# A nanobody against an archease domain-containing protein

The target is an archease domain-containing protein from Methanocorpusculaceae.

Target sequence: MVFEELEHTADIRMRISAPDLSSLFSESGFALAKILYGAYPLEPSTDSFPIHAEGKDREELIVNFLSELLFLTETEYLIPQKFTLSVGDSVSGTVEGVLFDREKHAGGTGVKGISYSGLSLTRTKTGYELIIIFDI

Starting nanobody: QVKLEESGGGLVQAGRSLRLSCAASEHTDSSSVMGWFRQAPGKERESVAVINSDGDRTSYADSVKGRFTISRDNAKKTLYLQMNSLKPEDTAVYYCAAIDGGPPYFDSWGQGTQVTVSS

This is the structural model for those sequences.
Amino acid sequence: MVFEELEHTADIRMRISAPDLSSLFSESGFALAKILYGAYPLEPSTDSFPIHAEGKDREELIVNFLSELLFLTETEYLIPQKFTLSVGDSVSGTVEGVLFDREKHAGGTGVKGISYSGLSLTRTKTGYELIIIFDI
Amino acid sequence: QVKLEESGGGLVQAGRSLRLSCAASEHTDSSSVMGWFRQAPGKERESVAVINSDGDRTSYADSVKGRFTISRDNAKKTLYLQMNSLKPEDTAVYYCAAIDGGPPYFDSWGQGTQVTVSS
């Protein structure tokens, strides 16, 4: 035997940049939504949900925030339109949006989880940069 | 679509317990989130409990919180609902449901199992 192809998955790796942490978390939430729903139009929000996450450091905090958001999309069918977040030792705030309607909205790619593999959140000259993998 | 089959329903006295099971009987690439829903006669179907793919996040209706526990065994592709301290108002047809790929939307449903709680 010479070789064999092993099973593999093509996860989605993203770089996200923002001038501050609140904007970084918000842009990360929109990145997740884009994977889940594809390109979707901005619409006036019809629903608002609280969101909260904790973490020992900023990396755990962003993973937990995105995991909470993912679960919220799965339980409430939320397509995020606006985030209002306070980010410190924890993240708290609201996410506003519309509810997914199969007749109006396209689907995207299912996300199984948020990976710690290769995760990097760093301060830059112009703000912050996040490198993150979404498991699909 | 994932094929879902509920079991464990029946007639039970108030205050007693019942455990529902849901078997996923077809191969899929993923079934990321599963849940239990119920529908009483003349009422709309309502969410009872939801669990994410690896089981570390759960959500419960207020009316069942503290009494019902959702769990899953991913190796057996089986979802469970432990129903303790049952009340007559828990009487309903209980449905297993799953998000079967694509957008986060419950699009796979079982046929339902009747739970009847007598006084």

All structures and binding outcomes here are computed predictions, and none has been measured at the bench.

## CDR1 beside the target helix

Step 1 is V33→L in the binder's CDR1 (numbering runs sequentially along each chain), and its predicted outcome for engagement of the target is a loss. Valine rests against target E74, in a helix. The longer leucine also reaches target F71, and binder S32 picks up a hydrogen bond to E74. Over in CDR3, however, binder P103 comes away from target Y37, F100 and G107. The extra bulk may shift how the nanobody sits, at CDR3's expense. The starting design remains the baseline.

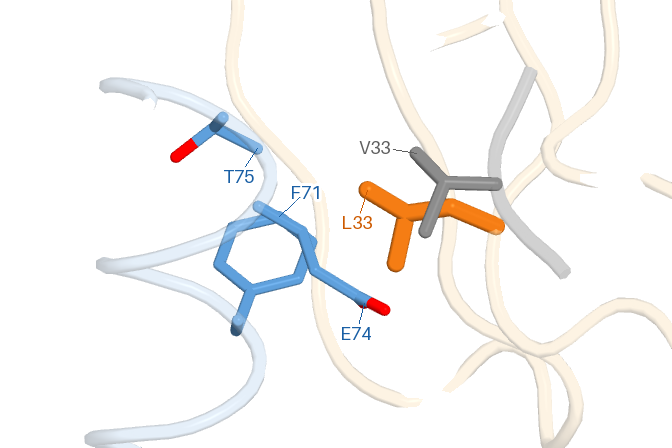
V33→L near target F71, E74 and T75, with the old side chain in gray, the new one in orange and target residues in blue. These views use one predicted model apiece and draw its polar contacts as dashes; the text counts only contacts that most of the models share.

Step 2 is S32→I, also in CDR1. Against the baseline, it is predicted to make the nanobody a better binder. Serine only grazes target E74, whereas isoleucine lies against target K112, on a strand. Lysine has a long hydrocarbon stem beneath its charge, which plausibly suits a nonpolar neighbour. I32 joins the baseline.

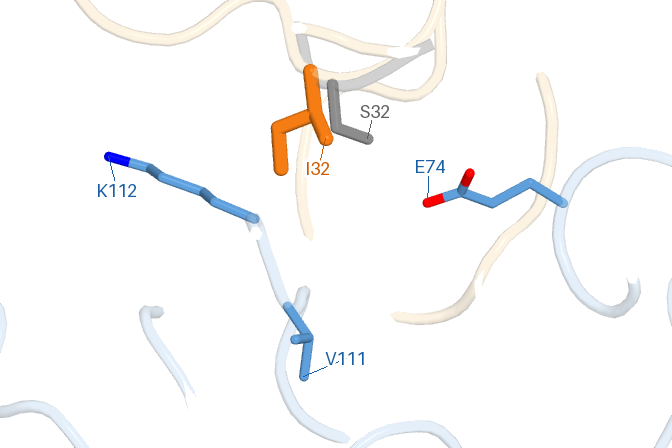
S32→I with target E74, V111 and K112.

## The CDR3 loop and its surroundings

Step 3 is Y105→R in CDR3. Should it be adopted, the target is expected to be held more weakly. The tyrosine sits against target loop residues F100 and R102, while arginine merely brushes target Y77 and F100. Trading a ring for a flexible cation probably costs packing, and it may also bring like charges together near R102. The baseline keeps Y105.

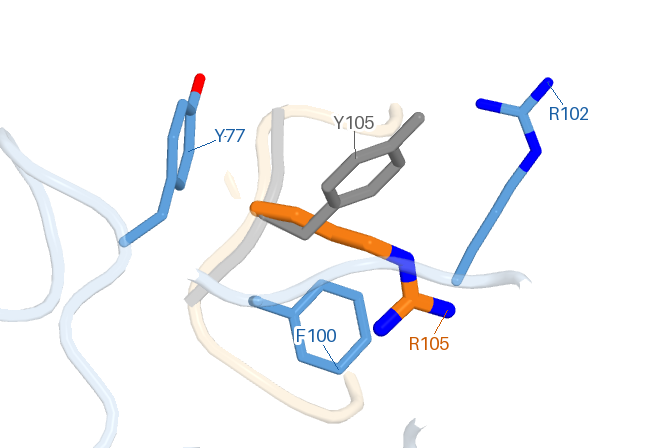
Y105→R with target Y77, F100 and R102.

Following step 4, G102→S + P103→G in CDR3, the target is predicted to be bound far worse than by the baseline. Binder G102 makes a main-chain hydrogen bond with the backbone of target G110, and binder P103 nestles against target Y37, F100 and G107. The variant cannot be placed reliably, so there are no new contacts to read. Losing both a glycine and a proline from their places could reshape the loop, but this step cannot apportion the blame. Neither substitution is kept.

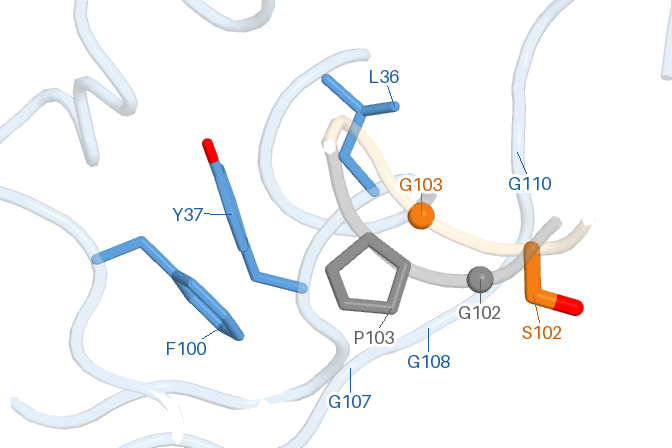
G102→S + P103→G with target Y37, F100, G107 and G110 among the residues drawn.

Let's talk about step 5, N52→Q + P104→F, in CDR2 and CDR3. It hurts predicted binding badly. In the baseline, binder N52 leans on target F71, and binder P104 tucks in among target L36, Y37, T73 and E74. No trustworthy arrangement emerges for the variant. Phenylalanine may be too large for the proline's niche, though the longer amide at 52 could equally be responsible. The baseline stands.

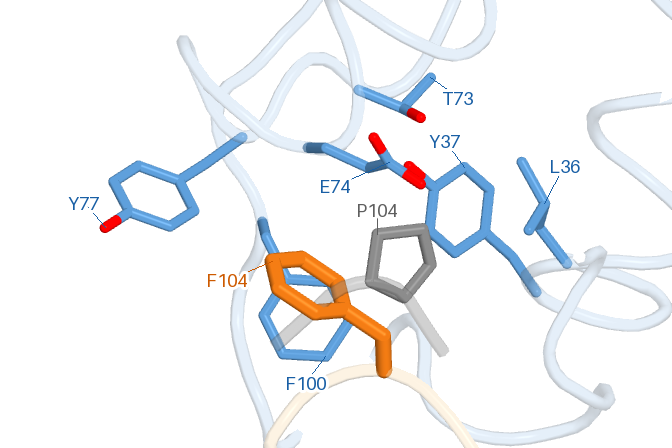
P104→F among target L36, Y37, T73, E74, Y77 and F100.

## The helix face and the adjoining loops

Step 6 is V33→A in CDR1, and the computed outcome for engagement of the target is a large improvement. Alanine touches target E74 just as valine does, so the contacts alone don't explain the gain. Taken with the leucine result, it suggests that room is tight here and that a smaller side chain lets the nanobody settle more comfortably against the helix. The baseline now carries I32 and A33.

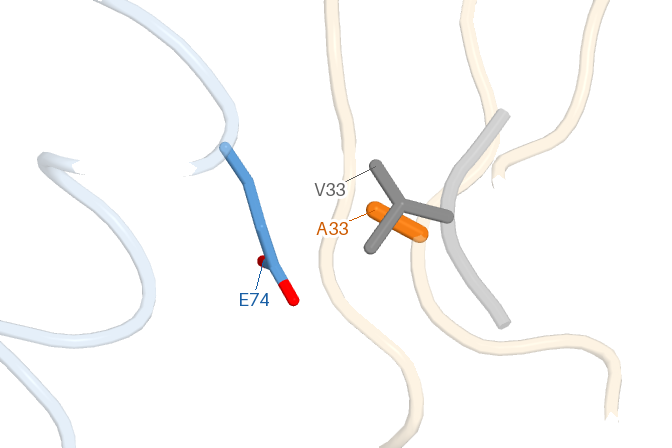
V33→A beside target E74.

Step 7 is N52→H in CDR2. Against the baseline, it is predicted to leave a far poorer binder. Asparagine lies against target F71, and with histidine there is no dependable model of the complex. A ring might seem a natural partner for phenylalanine, but both replacements tried at 52 are larger than asparagine, which hints at limited space. N52 stays.

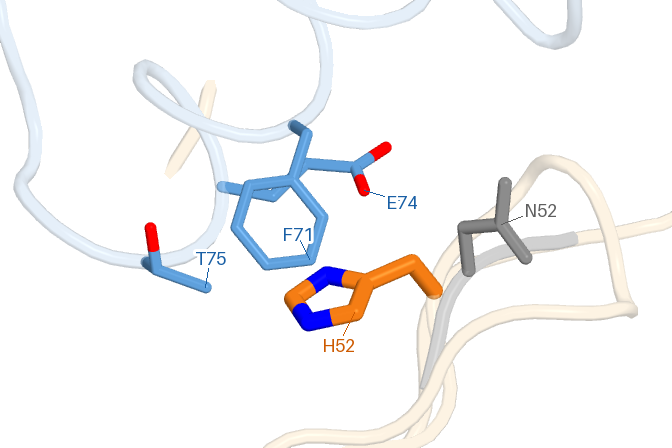
N52→H with target F71, E74 and T75.

Step 8 is R57→A, also in CDR2. Should it be adopted, the modelled hold on the target will be far weaker. The arginine runs along target S67, E68 and F71 and forms a salt bridge with E68. Alanine offers neither the reach nor the charge, and the variant's position on the target becomes uncertain. R57 looks like an anchor, although this step cannot separate its packing from its charge. It remains in the baseline.

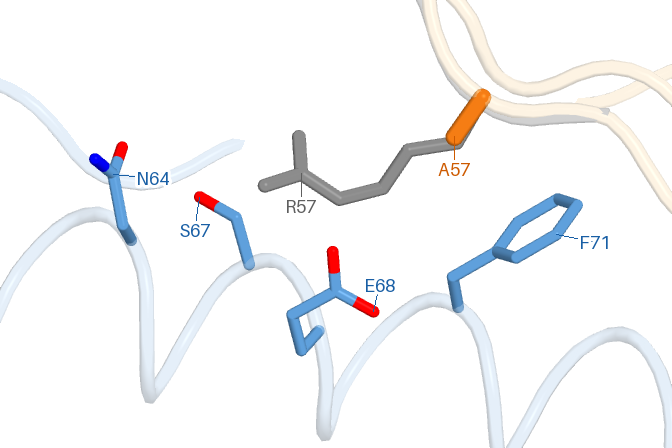
R57→A, laid onto the earlier design's pose, with target N64, S67, E68 and F71.

Following step 9, Y105→F in CDR3, the target is expected to be bound far worse than by the baseline. Only a hydroxyl is removed, and the ring still meets target F100 and R102. Elsewhere, binder S53 gains a hydrogen bond to the backbone of target K112, while binder P103 loses target Y37 and binder P104 loses target E74. A shift of the prolines may contribute, but the contacts don't readily explain so large a loss. Tyrosine is retained.

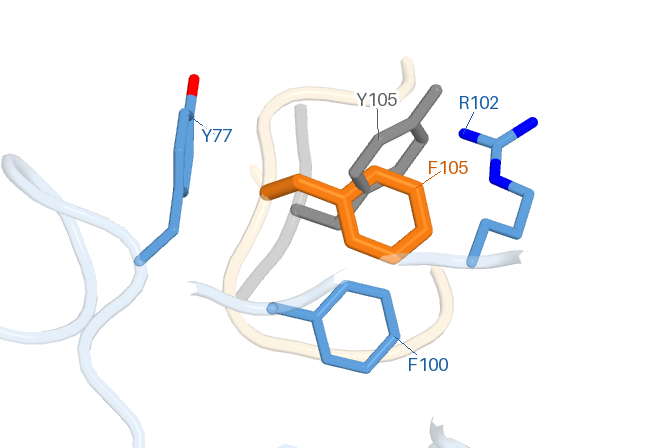
Y105→F with target Y77, F100 and R102.

Let's turn to step 10, A33→E + S59→K, in CDR1 and CDR2. It sharply reduces predicted binding. Binder A33 faces target E74 and binder S59 touches target F71, but the variant has no reliable placement. Glutamate would put bulk and negative charge beside an acidic residue, and lysine could crowd F71. Either or both may matter, and the baseline takes neither.

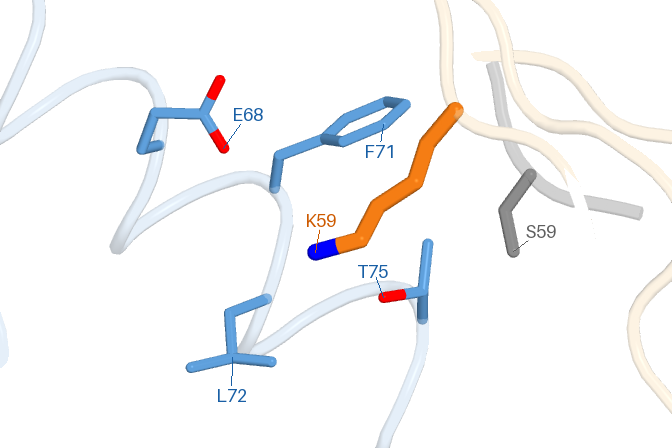
S59→K with target E68, F71, L72 and T75.

## CDR1 and CDR3 around target G107 to K112

Step 11 is I32→Y + T58→F, in CDR1 and CDR2, and the predicted outcome is better engagement of the target. In the baseline, binder I32 by now lies along target G110, V111 and K112, and tyrosine covers the same stretch. Binder residue 58 only skims target F71, whether it is threonine or phenylalanine. A broad ring at 32 may fit its surface better, but the partners are unchanged and neither substitution can claim the gain alone. Both enter the baseline, alongside A33.

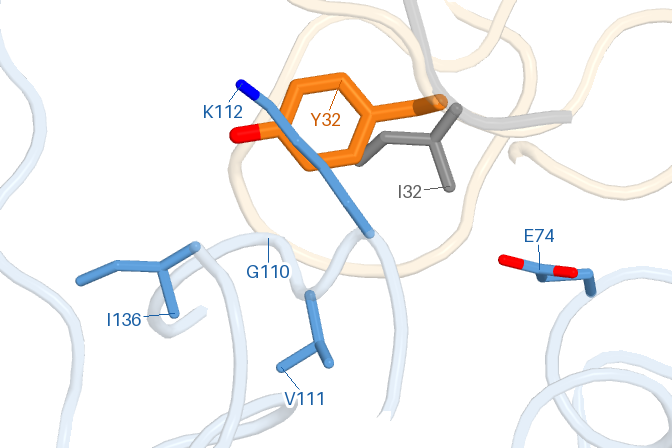
I32→Y with target E74, G110, V111, K112 and I136.

Step 12 is I99→V + G102→E in CDR3. Compared with the baseline, it is predicted to give a much poorer binder. Binder I99 rests on target E74, and binder G102 supplies the backbone hydrogen bond to target G110. The altered complex is too uncertain to inspect. Valine could shorten the reach to the helix, and glutamate could disfavor a turn that glycine makes easily, but the two effects are entangled. Both substitutions are dropped.

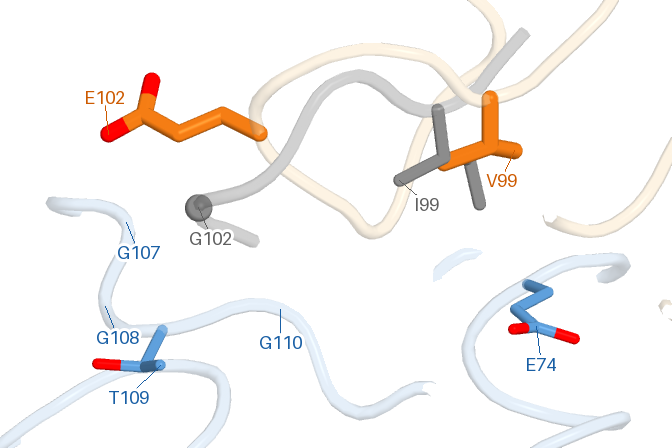
I99→V + G102→E with target E74 and G107 to G110.

Step 13 is S31→D in CDR1. If it is adopted, the target is expected to be held much more weakly. Serine and aspartate alike make only glancing contact with target K112, and no salt bridge forms there. The losses appear in CDR3, where binder F106 leaves target Y77 and binder D107 loses its salt bridge with target R102. The local contacts don't explain this distant effect. S31 stays.

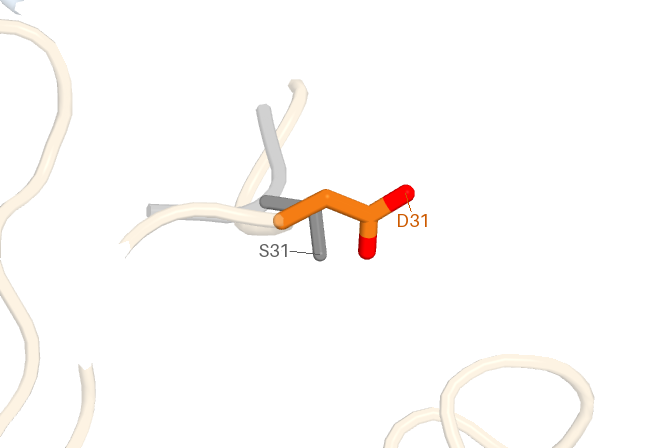
S31→D, with no target residue close enough to be drawn.

Following step 14, P103→R in CDR3, modelled binding is worse than the baseline's. Proline fits against target Y37, F100 and G107, whereas arginine scarcely reaches target G110. The backbone hydrogen bond from binder G102 to G110 also goes, as do the contacts of binder S53 with target K112 and binder P104 with target T73. The compact proline ring probably both fills this patch and holds its neighbours in position. The baseline keeps it.

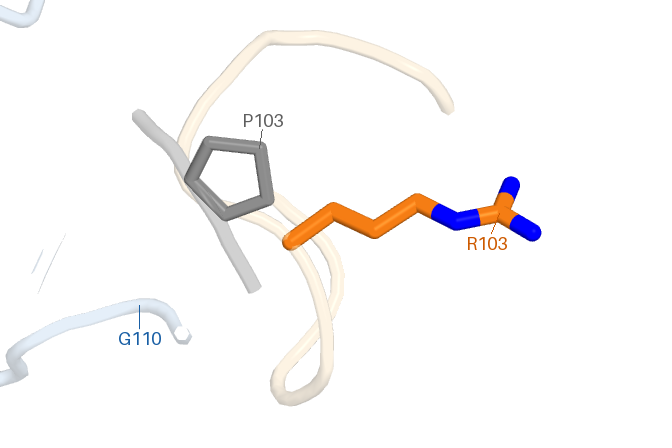
P103→R near target G110, with the old binder laid onto the new pose.

Let's look at step 15, Y105→P in CDR3. It hurts predicted binding. Tyrosine here spans target Y77, F100 and R102, and proline keeps Y77 and F100 but misses R102. Binder P103 trades target F100 for target L36 and T109, binder S53 leaves target K112, and binder G102 loses its hydrogen bond to target G110. The added proline seems to reset the loop's path, with new contacts that fail to make up for the old. Y105 remains.

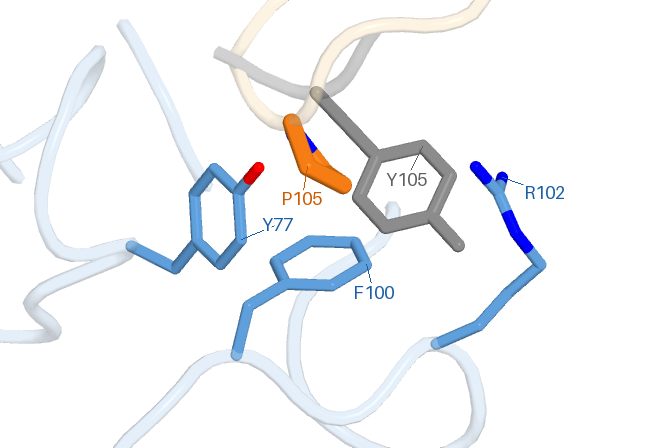
Y105→P with target Y77, F100 and R102.

Step 16 is Y32→I + G102→S, in CDR1 and CDR3, and the computed outcome for engagement of the target is a large loss. Isoleucine still covers target G110, V111 and K112. Serine hydrogen-bonds to the backbone of target G108, replacing glycine's link to G110, while binder P103 loses target Y37 and binder P104 loses target T73 and E74. This suggests a displaced CDR3, but removing the tyrosine may contribute too. The baseline is unchanged.

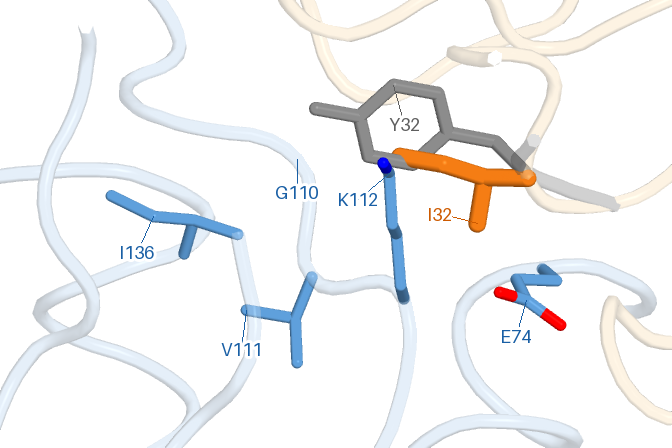
Y32→I with target E74, G110, V111, K112 and I136.

## The whole interface

The best design is the one from step 11, which differs from the start by S32→Y + V33→A + T58→F. It is predicted to bind far better than the starting nanobody, and its interface is modelled with confidence.

Final nanobody: QVKLEESGGGLVQAGRSLRLSCAASEHTDSSYAMGWFRQAPGKERESVAVINSDGDRFSYADSVKGRFTISRDNAKKTLYLQMNSLKPEDTAVYYCAAIDGGPPYFDSWGQGTQVTVSS

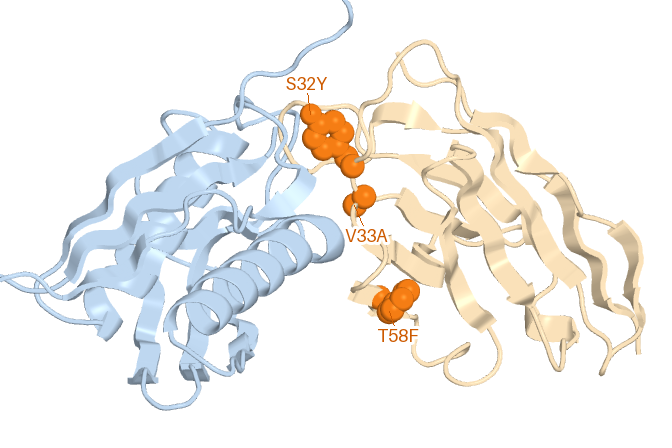
The final complex, with the target in pale blue, the binder in pale orange and the side chains that differ from the start as orange spheres.

Along the target helix bearing E68, F71 and E74, the predictions favor a long, positive side chain at binder position 57, where arginine pairs with target E68, and compact ones at binder 33 and 52. Alanine is the best residue tried at 33, and asparagine the best at 52. Binder V50, S59 and I99 complete this face, though none is varied alone. Against target G110 to K112, the predictions favor more packing surface than serine offers at binder 32, with tyrosine doing best in company with binder F58.

In CDR3 they favor the original loop. Binder G102 pairs with the target backbone, binder P103 and P104 set compact rings against the patch around target Y37, and binder Y105 and F106 present aromatic surfaces near target Y77, while binder D107 pairs with target R102. Every variant lacking G102 is predicted to bind far worse, although each carries a second substitution.

The predictions argue against adding bulk at binder 33 or 52, trimming R57 to alanine, placing aspartate at 31, or replacing the CDR3 prolines, most clearly P103. They also argue against exchanging binder Y105, even for something as similar as phenylalanine.